Substitutions in a minibinder against small ubiquitin-related modifier

The target was small ubiquitin-related modifier, with the sequence: MDSEEEKKEDKGEHINLKVKDQDNAEVHFKVKMGTKFKKIFDAFLQRKSLQPGSVRFLFDGERVREDQTPQELDMEDGDSLDVMMEQVGGK

The starting design was a 66-residue minibinder: SPEEDISDDELDDFLFYAMQFIGDNPKFAKEYKKNENLSPREKYVKFPDEVRAYKKYLEAKMKAAQ

Nothing was measured here; all structures and outcomes are computed predictions.

The first candidate carried A18L, and its complex with the target was predicted to be less stable than that of the starting design. Ala18, in helix 1 of the binder, had made no consistent contact with the target, yet with leucine there the binder could not be placed reliably. The contacts do not explain this, although the larger side chain may have disturbed the binder's own packing. The starting design remained the parent sequence, the best so far and the basis for the next candidate.

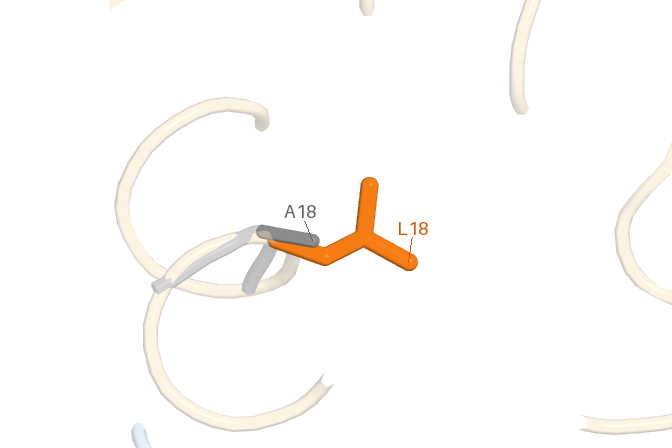
A18L, with the old side chain gray and the new one orange; target residues, blue in the close-ups, are too distant to be drawn here. Dashes in these pictures mark polar contacts in a single prediction; some don't hold up in repeat predictions, and the text doesn't count them.

D12S was predicted to be highly unfavorable for binding. The binder's Asp12, in helix 1, had hydrogen-bonded to target His14 and lain against target Lys32, forming a salt bridge with it. The serine variant had no well-defined binding mode. Serine can still hydrogen-bond, but it is shorter and uncharged, so it probably could not do the carboxylate's work. Asp12 was kept.

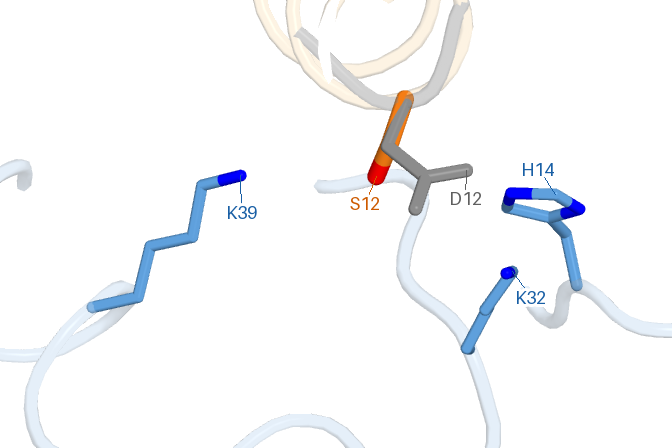
D12S, overlaid on the parent's pose, with target His14, Lys32 and Lys39.

With L15F in place, predicted binding was weaker than for the parent sequence. Leu15 of helix 1 had rested against the target's His14, whereas phenylalanine left the binder's position uncertain. An aromatic ring can stack on histidine, but this one may have been too bulky or rigid for the available space. The candidate was dropped.

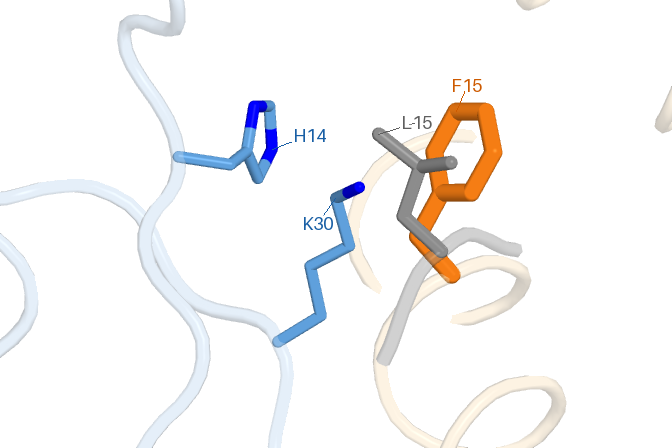
L15F beside target His14 and Lys30.

For D5N, computed affinity showed no real departure from that of the parent sequence. Position 5 lies in a binder loop, and neither aspartate nor asparagine engaged the target consistently. The pose did shift, and the binder's Phe16 lost its contact with target Ile40, but at no evident cost. The charge on this loop residue seemed to matter little, and the substitution was not adopted.

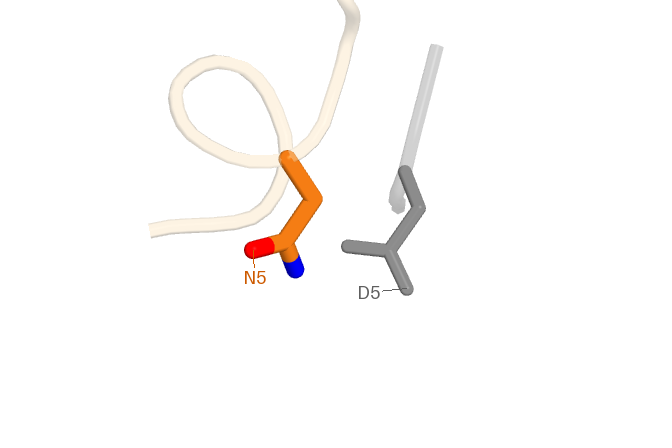
D5N, with no target residue near enough to be shown.

The predicted outcome for F16E, compared with the parent sequence, was a large loss in binding. Phe16 had reached from helix 1 to Phe29 and Val31 on a target strand and to Lys39, Ile40 and Ala43 on a target helix. With glutamate, no convincing complex emerged. The substitution presumably removed the ring's packing while putting a charge in a mostly nonpolar groove, a penalty that nearby Lys39 apparently could not offset. Phe16 stayed.

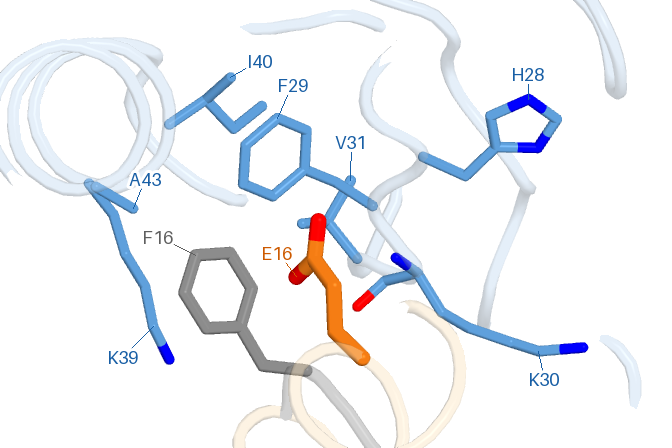
F16E, overlaid on the parent's pose, with target His28, Phe29, Lys30, Val31, Lys39, Ile40 and Ala43.

Following F16L, the modelled complex was less stable than the parent's, though the decline was smaller than with glutamate. Again the binder could not be positioned with confidence. Leucine keeps the hydrophobic character but has less surface than phenylalanine and no flat face to offer target Phe29. Taken together, the two variants suggested that the groove rewards size and shape as well as hydrophobicity. The parent sequence was unchanged.

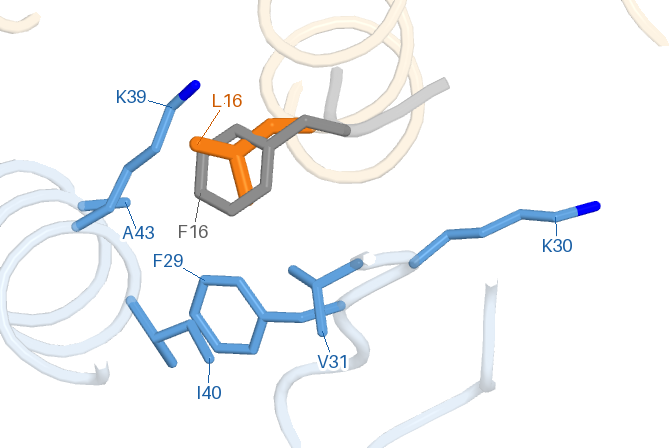
F16L among target Phe29, Lys30, Val31, Lys39, Ile40 and Ala43.

L15W was strongly unfavorable for predicted binding. In place of the binder's Leu15 lying against target His14, there was no dependable interface to inspect. Tryptophan is larger than phenylalanine and fared worse, which fits the idea that this position has room for a moderate aliphatic side chain but little more. Leucine was retained.

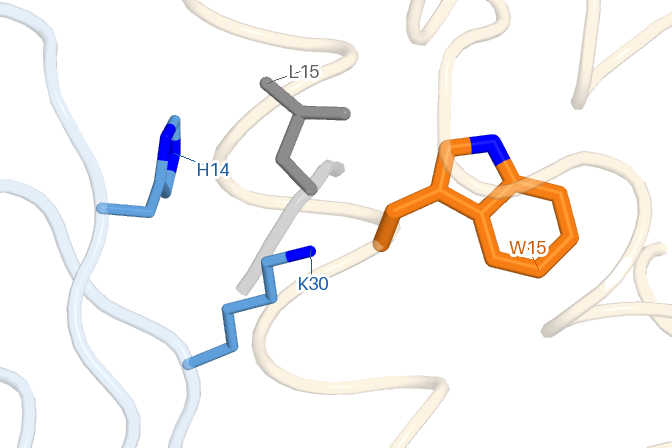
L15W beside target His14 and Lys30.

With P48R in place, binding was predicted to be about the same as for the parent sequence. Neither proline nor arginine at this position in the binder's helix 3 made a lasting contact with the target. That probably explains why so large a change in size, charge and backbone freedom had so little effect. It was not carried forward.

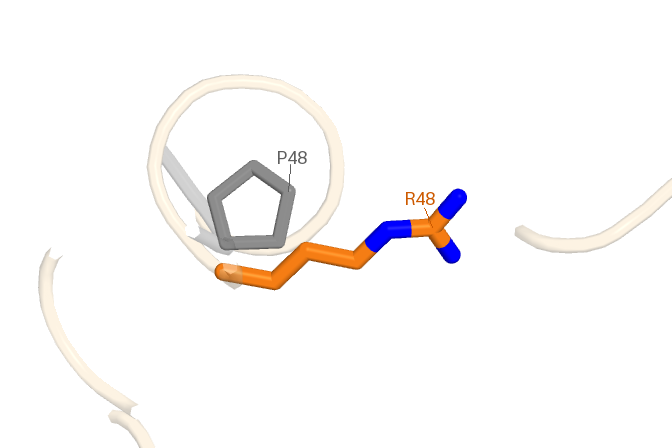
P48R, with no target residue close enough to be drawn.

For M19R, computed affinity declined steeply from that of the parent sequence. Met19 of helix 1 had lain across His28, Phe29 and Lys30 of the target strand, and the arginine variant found no clear seat on the target. Arginine is also long and flexible, but it would bring a positive charge close to Lys30 and onto a surface that methionine had covered with nonpolar atoms. Either could account for the loss, and Met19 was kept.

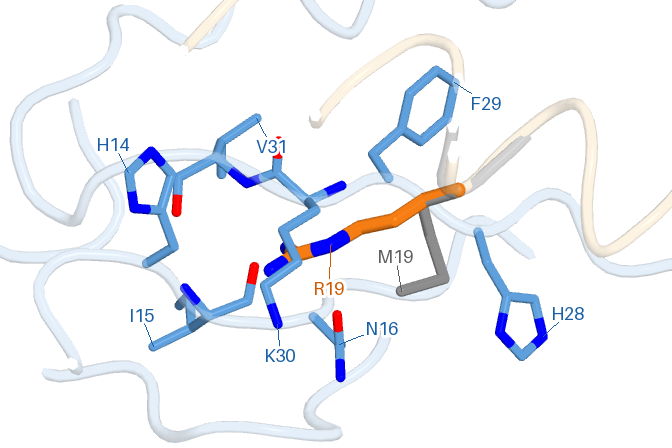
M19R, overlaid on the parent's pose, with target residues including His14, His28, Phe29 and Lys30.

The predicted outcome for M62A, set against the parent sequence, was a gain in binding. Met62 in the binder's helix 3 had touched target Gln46, and alanine did the same, so the contacts give no clear reason. Perhaps a methyl group sufficed there and spared the cost of ordering a long side chain, and alanine also favors a helix. This candidate became the parent sequence.

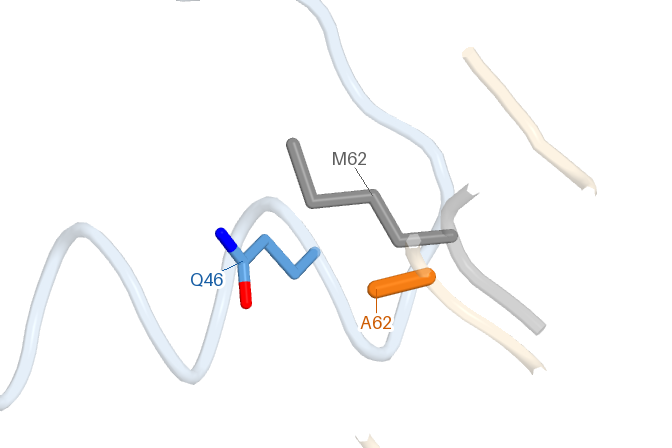
M62A next to target Gln46.

Following Q20L, the complex was predicted to be much more stable than that of the new parent. Gln20 in helix 1 had leaned on target Phe29; leucine kept that contact and added a backbone hydrogen bond to target Arg47. Elsewhere on the binder, Asp13 gained a salt bridge to target Lys39, Gly23 made a backbone hydrogen bond to Arg47, and Asp24 settled against that same arginine, while Tyr54 lost its hydrogen bond to it. A nonpolar side chain probably suited the Phe29 ring better than an amide did, and may have let the whole helix sit more snugly. Q20L joined M62A in the parent sequence.

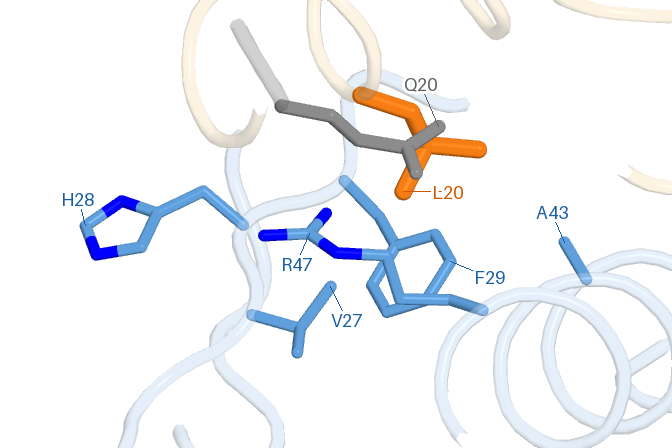
Q20L with target Val27, His28, Phe29, Ala43 and Arg47.

L11P was predicted to be very unfavorable for binding. The binder's Leu11 had no persistent contact with the target, but it sits in helix 1 immediately before Asp12. Proline lacks the amide hydrogen needed for helical hydrogen bonding, so it probably distorted the segment presenting that aspartate. The variant gave no reliable binding mode and was discarded.

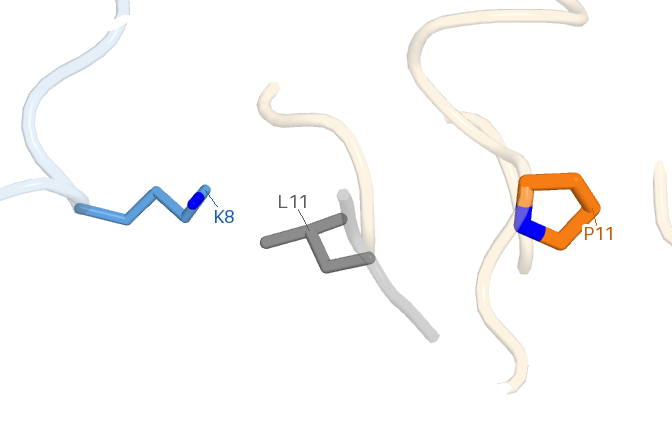
L11P, overlaid on the parent's pose, with target Lys8.

With L58H in place, modelled binding was far weaker than for the parent sequence. Leu58 of helix 3 had only grazed target Gln46 and Arg47. Histidine was more engaged, pressing against target Ala43 and Gln46 and hydrogen-bonding to Gln46, including through the backbone. However, the binder's Asp24 lost its salt bridge with Arg47. That loss, perhaps along with the cost of partly burying a polar ring, seems to have outweighed the new contacts. Leu58 stayed.

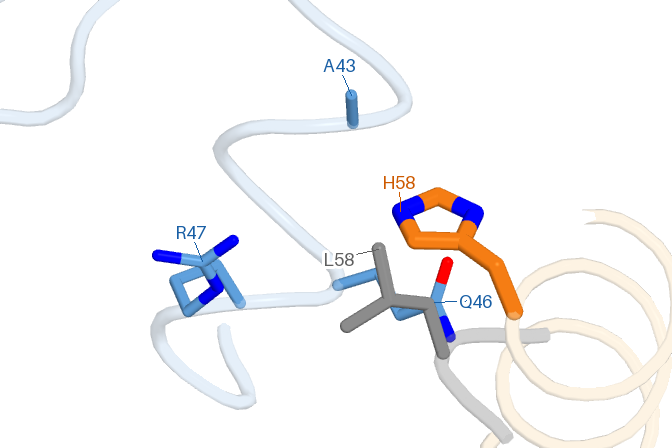
L58H with target Ala43, Gln46 and Arg47.

For G23Q, computed affinity improved over that of the parent sequence. Gly23 in helix 1 had offered only its backbone hydrogen bond to target Arg47. Glutamine instead lay against target His28 and hydrogen-bonded to its backbone, while the binder's Leu20 also gave up its backbone bond to Arg47. An amide is well suited to pairing with the exposed backbone of a strand, and replacing glycine may have steadied the helix too. G23Q was added to the parent sequence.

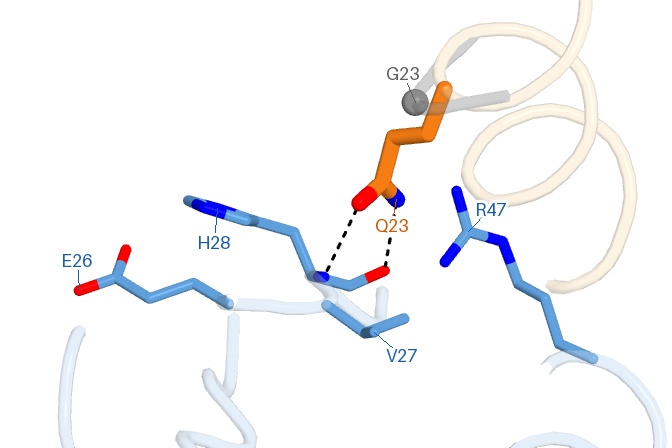
G23Q with target Glu26, Val27, His28 and Arg47.

The predicted outcome for D12Y, relative to that parent, was a heavy loss in binding. Where the binder's Asp12 had linked target His14 and Lys32, tyrosine left no trustworthy arrangement of the two chains. Both a small and a large neutral side chain had now done poorly here, which points to the missing carboxylate as the likely common cause, although tyrosine may also have crowded the site. The substitution was rejected.

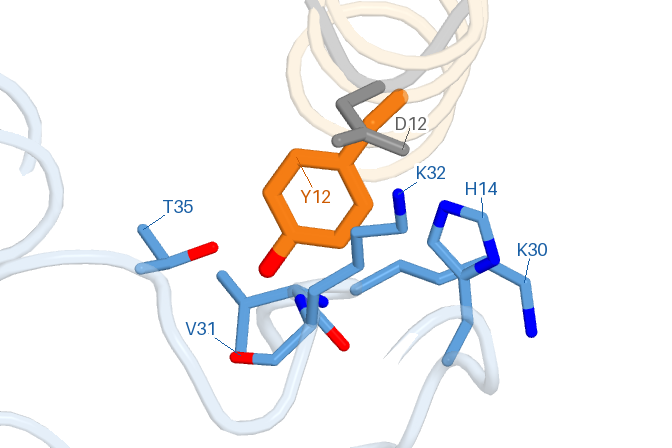
D12Y, overlaid on the parent's pose, with target His14, Lys30, Val31, Lys32 and Thr35.

Following K63F, the modelled complex was about as stable as the parent's. Position 63 is next to Ala62 in the binder's helix 3, but neither lysine nor phenylalanine held a contact with the target. Adjacent residues in a helix point in different directions, so the ring probably had no target surface to cover. The parent sequence stood.

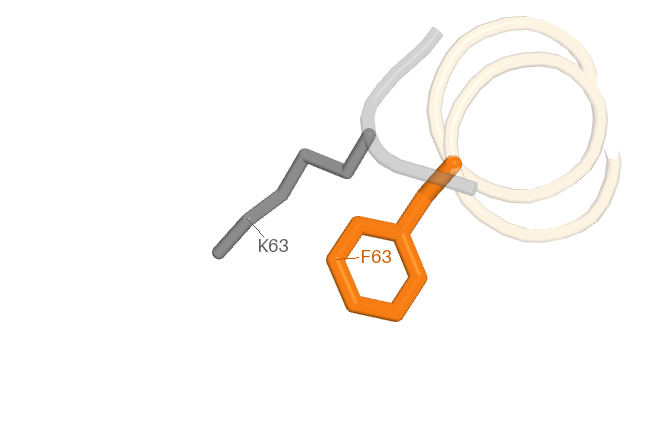
K63F, with no target residue near enough to appear.

The best design overall carried Q20L+G23Q+M62A and was predicted to bind far better than the starting design, through a confidently modelled interface. Its sequence was: SPEEDISDDELDDFLFYAMLFIQDNPKFAKEYKKNENLSPREKYVKFPDEVRAYKKYLEAKAKAAQ

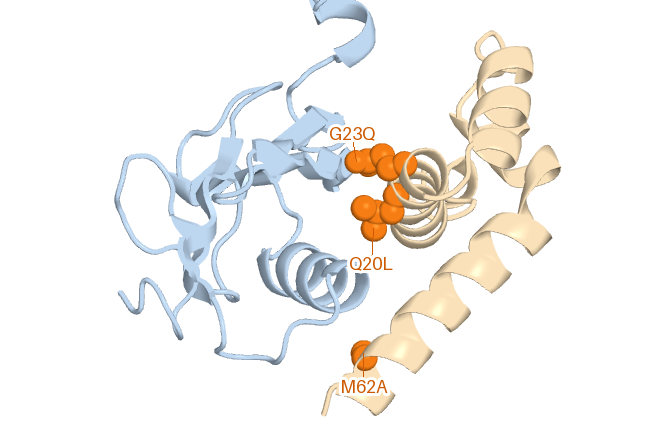
The whole final complex, with the target pale blue, the binder pale orange and the side chains that differ from the start as orange spheres.

Against this target, the predictions favor a binder helix that lays a nonpolar face over the strand around target Phe29 and the neighboring helix. On the binder, that means phenylalanine at 16 to fill the groove, methionine at 19 across target His28 to Lys30, leucine at 20 against target Phe29, and leucine at 15 against target His14. Around this core they favor acidic residues facing the target's basic ones: Asp12 with Lys32, Asp13 with Lys39 and Asp24 with Arg47, although only Asp12 was probed directly. Glutamine at binder position 23 adds a hydrogen bond to the target's backbone. Helix 3 appears to play a supporting part, with Leu58 against target Arg47 and a small Ala62 against target Gln46.

The predictions disfavor glutamate at 16 or arginine at 19 in the nonpolar core, trading the ring at 16 for leucine, aromatic bulk at 15, and loss of the carboxylate at 12. They also argue against proline at 11 and leucine at 18, even though the original residues there made no regular contact with the target, and against histidine at 58, whose new contacts came with the loss of a salt bridge. The substitutions tried at 5, 48 and 63, which did not engage the target, made little predicted difference.